# Shaping a minibinder for a PBECR4 domain-containing protein

The target is a PBECR4 domain-containing protein from Bacilli.

Target sequence: MDSDTTLQSTLEDYQEKFCNKKCLLELNYKKMNDVIVVFSETDLHHLLGLHYVLPKNIYANKSIEMIKNKELLISDLSEHQDFFKMFSRFKNYNFIEKVFYGKEINICVVDKDIPPNRMKLKLVIYETTGRTAIVLGLRKINDSYKLVTLHESDSRKYNKARRTTIKNIKWLD

Starting binder sequence: MPRAYRRALRRAFGRAERRVTNPEIRREFRRFADASERALRRRVSNPRTSRRRLKLYFRAPVWFAFWLVQFDRRRS

Co-folded model of the target and the binder:
């Protein structure tokens, strides 16, 4: 049985660095100044774009189980007509670490200031490089925030958005 | 011109494969390359596929191939 080292390695990295941990983001924004982020392995279903290349009846918990069991191979996903949508997210996986473990990304847009917001995100953390923005989007679920999207956008989408800053990032016990 | 895309894809994969050093990643790369060539052939044969979409079906697997070379370096 052939292994899928790329997907399995990515899942293992996320489990090690993020899962079962809570991260406090302190924002410079009065109505939303303390953001508790929680992480689960099922986050990767949407963050890696697996939903673009899997049948709709395969939900996040099943897709992660398939990665663990080596039932989900990159070669099979590459045959899907929407593979480019999946890869556009997957190639940016390391941005998540850059946000939460690095100290370089402190610009964000909150709630009502997020430009066209069909996903109903509460927080967007992004970095621009030329005409491209790498965007990490969070939604509020109960009393916590969860990562729900990782994607590329035209950087001009954020040119006129009112921005705020992340003042501090604290990993909680 | 459709056969030109498939030939160009094969050449790009050959260049990327030569840069991969980890044997497990090289094996995954070969499976991906074979699958991508089959998928491109199907899309070239489909008259509903626009030229713009054909370029994306070529470019995405090429981008992944060279991204996988960088992934290999992190694992080396």
């Amino acid at each position: 049985m052939d292994s899928d080292t790329t997907l399995q390695s990515t899942l293992e990295d996320y489990q090690e660095k993020f899962c079962n941990k809570k991260c406090l983001l302190e924002l410079n924004y009065k109505k939303m100044n303390d953001v508790i982020v929680v992480f689960s392995e099922t986050d990767l279903h949407h963050l890696l774009g697996l939903h673009y290349v899997l049948p709709k009846n395969i939900y996040a918990n099943k897709s992660i189980e398939m990665i663990k069991n080596k039932e989900l191979l990159i070669s099979d996903l590459s045959e899907h007509q929407d593979f480019f949508k999946m890869f556009s997210r997957f190639k940016n996986y390391n941005f998540i670490e850059k946000v939460f473990y690095g100290k370089e990304i402190n610009i964000c847009v909150v709630d009502k200031d997020i430009p066209p917001n069909r996903m109903k995100l509460k927080l967007v953390i992004y970095e621009t490089t030329g005409r491209t923005a790498i965007v990490l989007g969070l939604r509020k679920i109960n009393d916590s925030y969860k990562l729900v999207t990782l994607h590329e956008s035209d950087s001009r989408k954020y040119n006129k958005a009112r921005r705020t800053t992340i003042k501090n990032i604290k990993w909680l016990d | 011109m459709p056969r030109a895309y498939r030939r160009a894809l094969r050449r790009a994969f050959g260049r990327a494969e030569r840069r991969v050093t980890n044997p497990e990643i090289r094996r995954e790369f070969r499976r991906f390359a074979d699958a991508s060539e089959r998928a491109l052939r199907r899309r070239v044969s489909n008259p509903r596929t626009s030229r713009r979409r054909l370029k994306l079906y070529f470019r995405a697997p090429v981008w992944f191939a060279f991204w996988l070379v960088q992934f290999d370096r992190r694992r080396s």

Every structure and outcome here is a computed prediction, and no binding was measured.

## The hydrophobic patch around target F87

Does R27Q/R42Q/F64M disrupt the binder's association with the target? Yes, predicted association suffers, and the starting design remains the running best. Binder R42 forms a salt bridge with target E79, binder F64 nestles against target I74, F83 and F87, and binder R27 grazes target S3. The mutant cannot be placed reliably. Losing the charge pair or the aromatic ring could be responsible, but neither is tested alone.

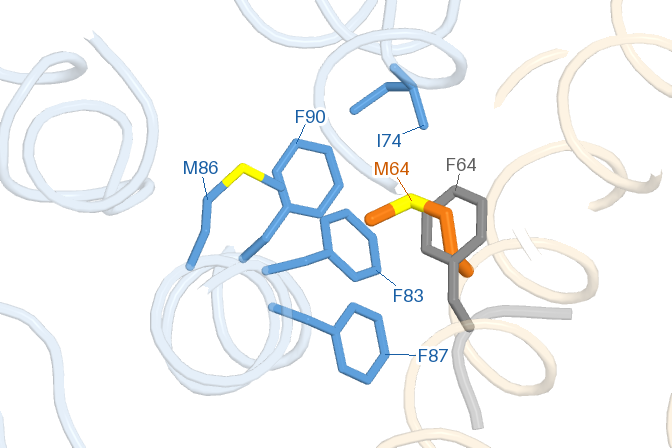
Binder swap F64M near target I74, F83 and F87, with the old side chain gray, the new one orange and target residues blue. These views use one predicted model apiece and draw its polar contacts as dashes; the text goes by what most predictions agree on, which may be fewer bonds.

Is complex formation favoured or disfavoured by W63L? Disfavoured in the prediction, so the swap is dropped. Binder W63 rests against target F87, whereas the leucine mutant finds no convincing binding mode. The smaller side chain may cover that ring poorly while offering nothing in exchange.

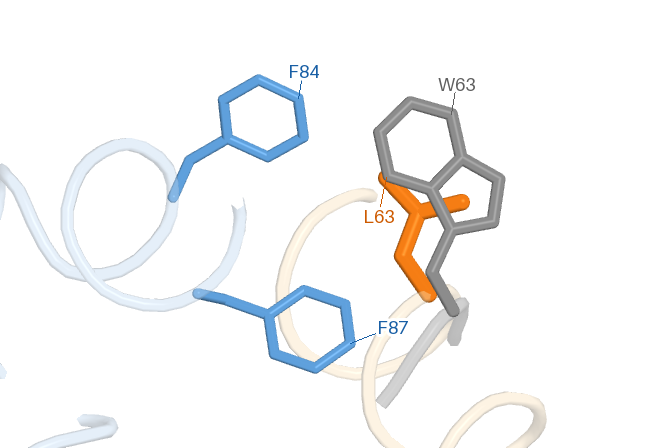
Binder swap W63L beside target F84 and F87.

Where does F32V/W67Y/L68M land relative to the running best? Above it, as modelled, and all three swaps carry forward. Binder V32 keeps target I74 but trades target S78 and F83 for S75. Binder Y67 still lies against target F87, F90 and K91, giving up tryptophan's hydrogen bond to the K91 backbone and its contact with target T6. Binder M68 packs against that threonine, which leucine hardly reached. The trio may fit better together, though individual credit is unknown.

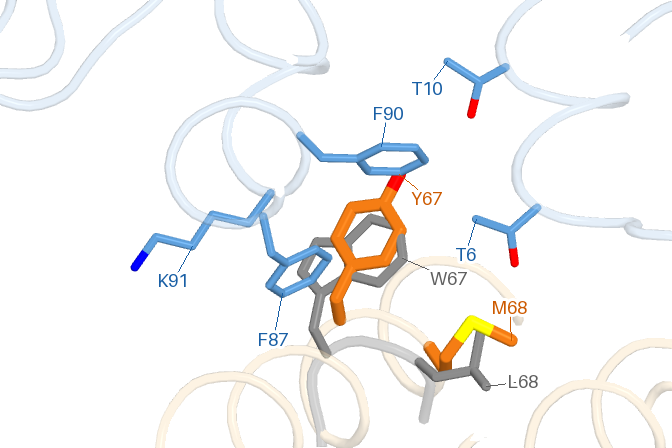
Binder swaps W67Y/L68M among target T6, F87, F90 and K91.

## Polar borders: the target's N-terminus and K91

How does E28L rate: helpful, harmful or neutral? Very harmful in the prediction, and it is discarded. Although close to the like-charged target D4, binder E28 hydrogen-bonds to the backbone of target T5 and T6 and to the T6 side chain. Leucine can make none of these bonds, and the mutant has no dependable placement. The carboxylate probably anchors the binder by capping the start of this target helix.

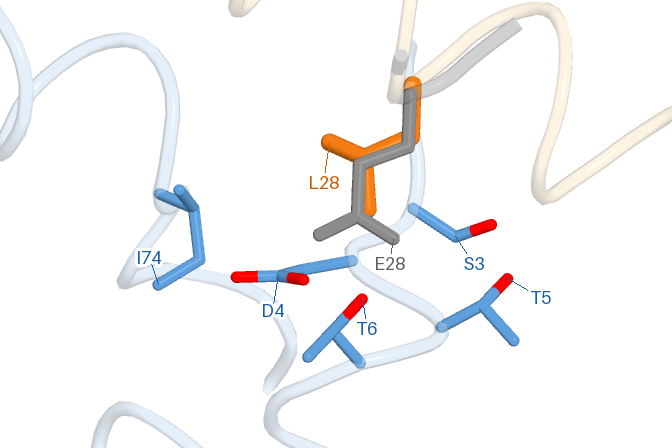
Binder swap E28L near target D4, T5 and T6.

Is W63E expected to increase affinity for the target? Yes, an increase is expected, and the swap joins the running best. Binder W63 leans on target F87 and K91; glutamate keeps the F87 contact and forms a salt bridge with K91. Since leucine fared worse here, the gain likely comes from complementary charge rather than smaller size.

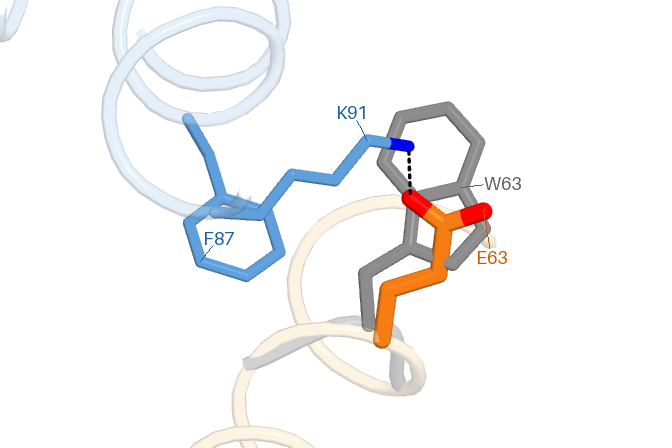
Binder swap W63E with target F87 and K91.

Were the binder to carry R31A/R53K/R59D, how would it fare? Likely worse than the running best, which stands. Binder R31 makes a salt bridge with target D2 and a hydrogen bond to the target S3 backbone, while alanine merely brushes target S75. Binder position 53 loses faint contacts, and position 59 has no lasting contact either way. R31A is the most visible suspect, but it is not isolated.

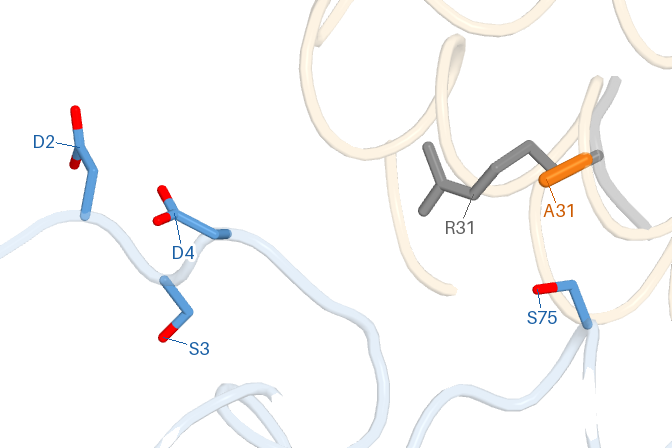
Binder swap R31A near target D2, S3 and S75.

## Target S78 to Q81, and the edge at S9

Does S36G/A39G/F71Y disrupt association? Yes, severely in the prediction, so the mutant is set aside. Binder Y71 keeps target T6 and turns a packing contact with target S9 into a hydrogen bond. Binder position 36 still only skims target S78, G39 loses alanine's contact with target E79, and binder R31 lets go of target D2. Two nearby glycines may destabilise the binder's second helix.

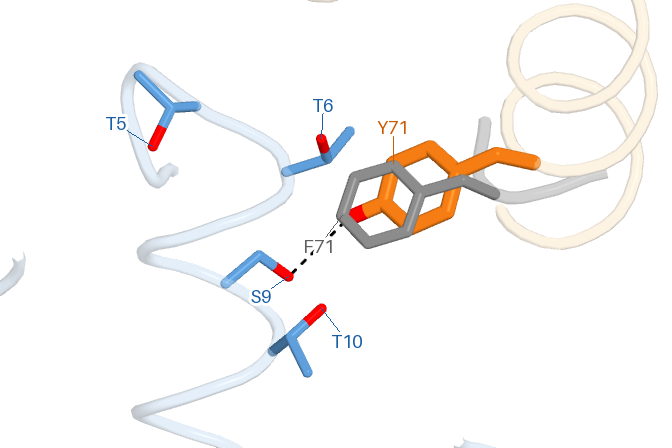
Binder swap F71Y beside target T6 and S9.

Is complex formation favoured or disfavoured by R43A? Neither; predicted formation is about the same, and the swap is not adopted. Alanine gives up binder R43's hydrogen bond to the target E79 backbone and its packing against target Q81. Those contacts seem dispensable, perhaps because binder R42 now packs against target E79.

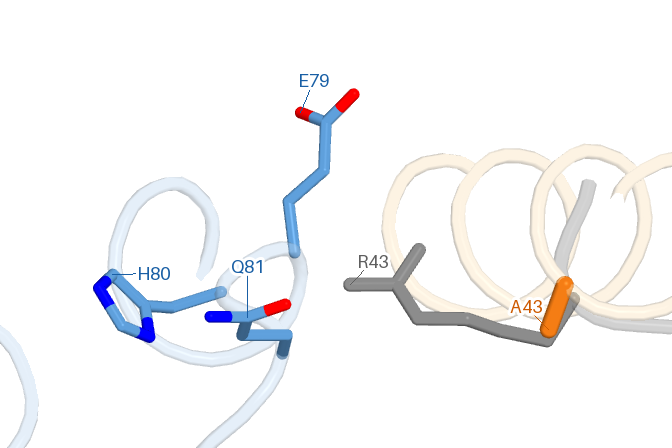
Binder swap R43A near target E79, H80 and Q81.

Where does A35G/R43S/R53K land relative to the running best? Below it in the prediction, so nothing is kept. Binder A35 fits against target S75 and E79, while glycine scarcely reaches the surface. Binder S43 and K53 hold no stable contacts, and binder F64 loses target F83, although other contacts form along the second helix. Because shortening position 43 was tolerated, the missing methyl at 35 is a plausible cause.

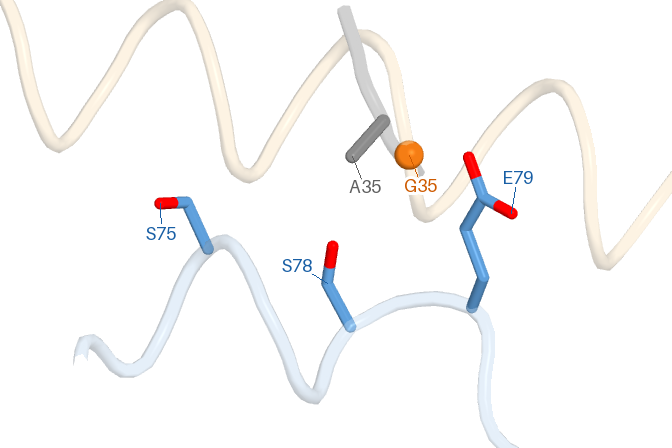
Binder swap A35G facing target S75, S78 and E79.

Does F29L/A39G/F71Y help, hurt or do neither? It helps greatly, as modelled, and becomes the running best. Binder Y71 again hydrogen-bonds to target S9, and binder G39 only grazes target E79. Binder S36 gains a hydrogen bond to target S78 and binder R38 now meets target E79, while binder R31 and A35 release target D2 and E79, respectively.

The much poorer S36G/A39G/F71Y shares two of these swaps, so the difference lies in keeping S36, adding F29L, or both. Binder position 29 has no persistent target contact with either side chain, so any effect there is presumably indirect.

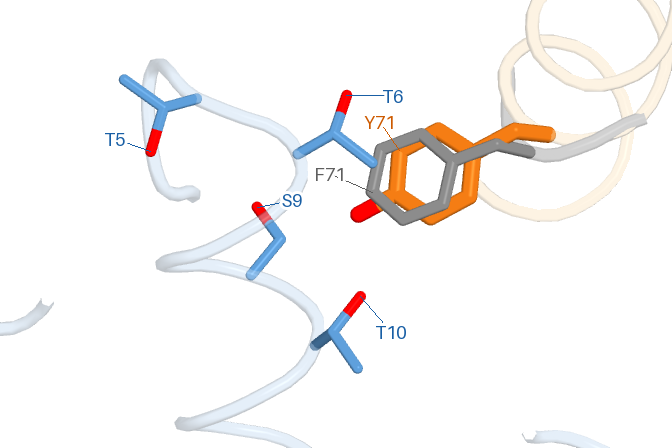
Binder swap F71Y with target T5, T6, S9 and T10.

## The binder's third helix and its neighbours

Is G39R/E63Y/Y71T expected to increase affinity? No; a large decrease is expected, and the running best stays. The swaps remove binder E63's salt bridge to target K91, shorten the side chain reaching target T6 and S9, and add bulk near target E79. No trustworthy complex emerges, so the cause cannot be narrowed down.

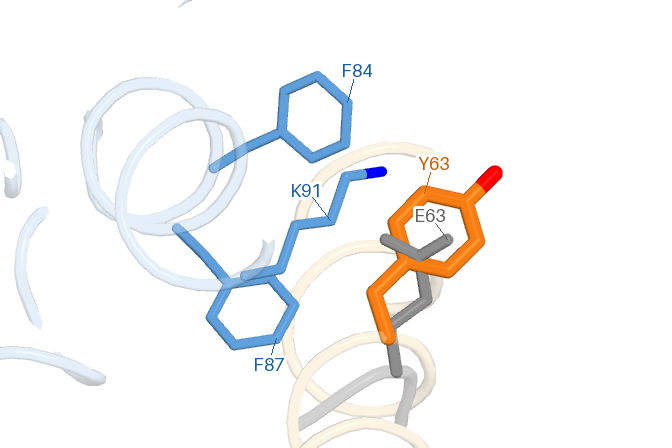
Binder swap E63Y near target F84, F87 and K91.

Were the binder to carry L56I/F64K/Y67H, how would it fare? Likely far worse, and the swaps are dropped. Binder L56 covers target F84, binder F64 covers target I74 and F87, and binder Y67 covers target F87, F90 and K91. The mutant fails to dock convincingly. Putting lysine's charge into this oily patch is probably costly, though the other swaps may contribute.

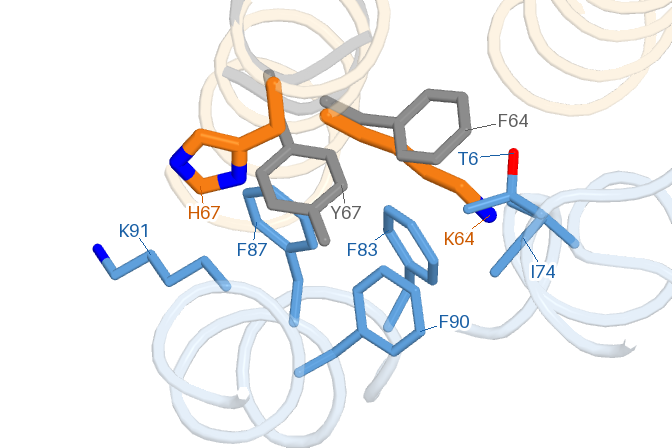
Binder swaps F64K/Y67H among target I74, F87, F90 and K91.

Does E28K/Y57E/E63L disrupt association? Yes, predicted association is far poorer, and the mutant is rejected. The binder sits differently, with its K28 pairing with target E79 instead of bonding to target T6. Binder E57 keeps target F84 but loses Q81, and binder L63 touches target K91 without a salt bridge. Removing both glutamates may cost the binder its orientation, and the new charge pair does not compensate.

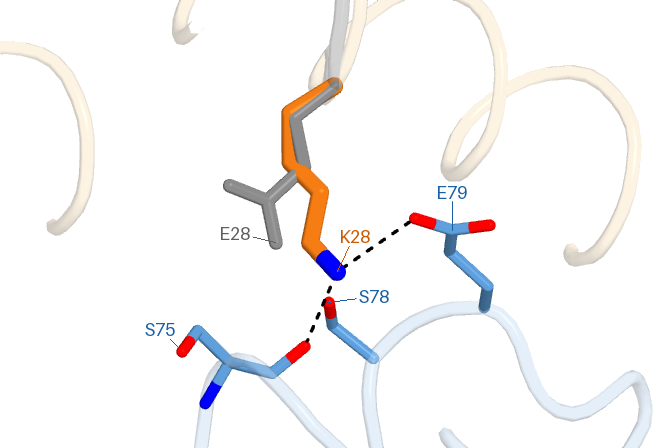
Binder swap E28K with target S75, S78 and E79.

Is complex formation favoured or disfavoured by R42Y/L56G/Y71W? Strongly disfavoured, as computed, leaving the running best unchanged. Binder W71 keeps the hydrogen bond to target S9 and trades target T6 for T10 and Y93. Binder Y42 loses the salt bridge to target E79, binder G56 hardly reaches target F84, and binder R53 parts from target D82. These losses likely outweigh anything the larger ring adds.

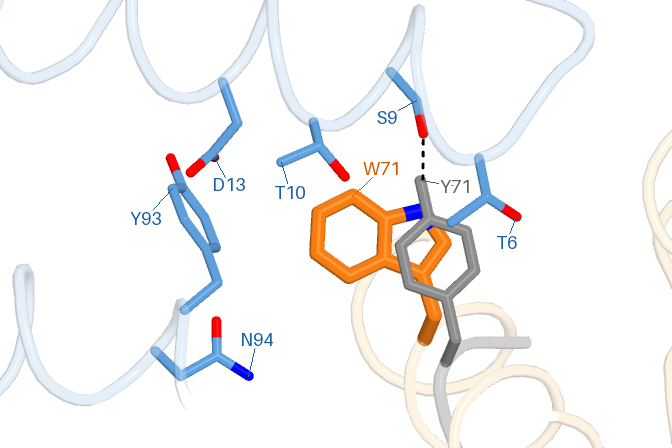
Binder swap Y71W near target T6, S9, T10 and Y93.

## Around the target's Q81 loop

Where does R43A/R53K/P61L land relative to the running best? Above it in the prediction, and all three swaps are kept. Binder A43 retains contact with target Q81. Binder K53 preserves the salt bridge to target D82 and adds packing against target Q81 and F84. Binder L61 settles onto target F83, which proline only brushed. Binder T49 gains a hydrogen bond to target Q81, and binder Y57 bonds to the backbone of target S78 and E79.

R43A was neutral earlier and R53K appeared in poorer mutants, which points to P61L without proving it. Replacing proline could also make the helix more regular.

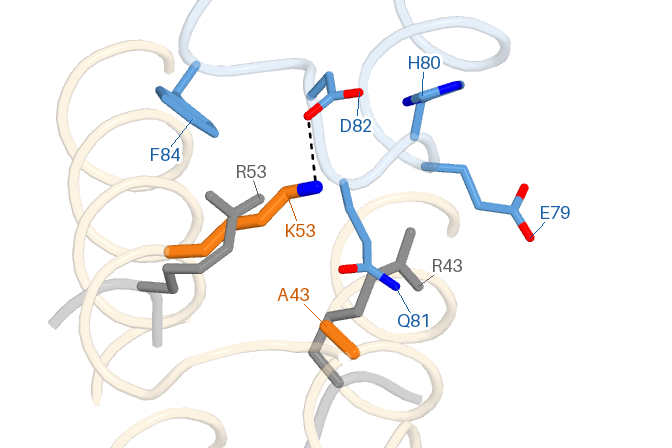
Binder swaps R43A/R53K beside target E79, Q81, D82 and F84.

How does N46T/L56F/R75K rate: helpful, harmful or neutral? About neutral in the prediction, so it is not carried forward. Binder position 46 still skims target Q81, and binder F56 covers target F84 as leucine does. Binder K75 loses arginine's hydrogen bond to target S9, which suggests that bond is minor, unless the swaps offset one another.

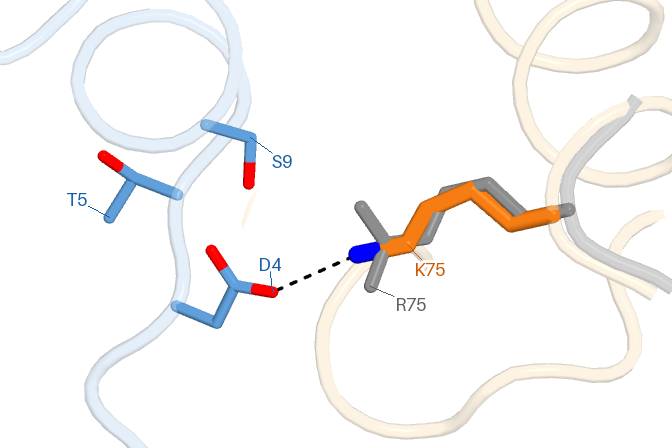
Binder swap R75K near target D4, T5 and S9.

## The whole interface

The best design overall carries F29L/F32V/A39G/R43A/R53K/P61L/W63E/W67Y/L68M/F71Y. It is predicted to be far better than the start, with a confidently modelled interface.

Final binder sequence: MPRAYRRALRRAFGRAERRVTNPEIRRELRRVADASERGLRRAVSNPRTSRRKLKLYFRALVEFAFYMVQYDRRRS

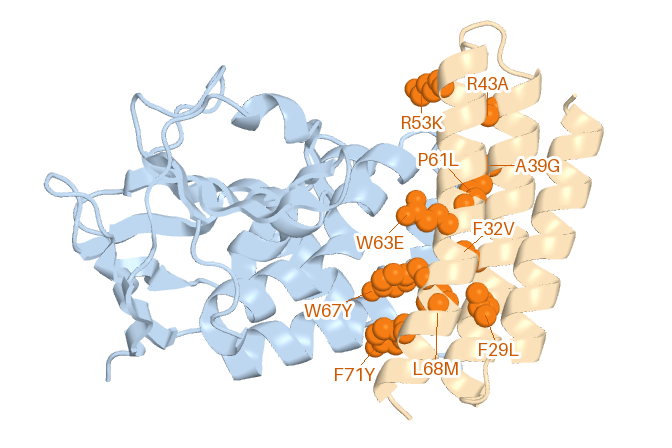
The final complex, with the target pale blue, the binder pale orange and side chains that differ from the start as orange spheres.

The predictions favour a hydrophobic centre: binder F64 and Y67 over target I74, F83, F87 and F90, supported by binder V32, L61 and M68, with leucine or phenylalanine at binder position 56 against target F84.

Around it, they favour matched polar groups. Single swaps give the clearest support to binder E28, which bonds to target T6, and binder E63, which pairs with target K91. Combined swaps suggest binder R42 for target E79, a positive side chain at binder 53 for target D82, binder S36 for target S78, and binder Y71 for target T6 and S9. Binder positions 43, 46 and 75 appear more forgiving.

The predictions argue against leucine at binder 28 or 63 and, less directly, against charge at 64 or glycine at 35, 36 or 56, although glycine is accommodated at 39.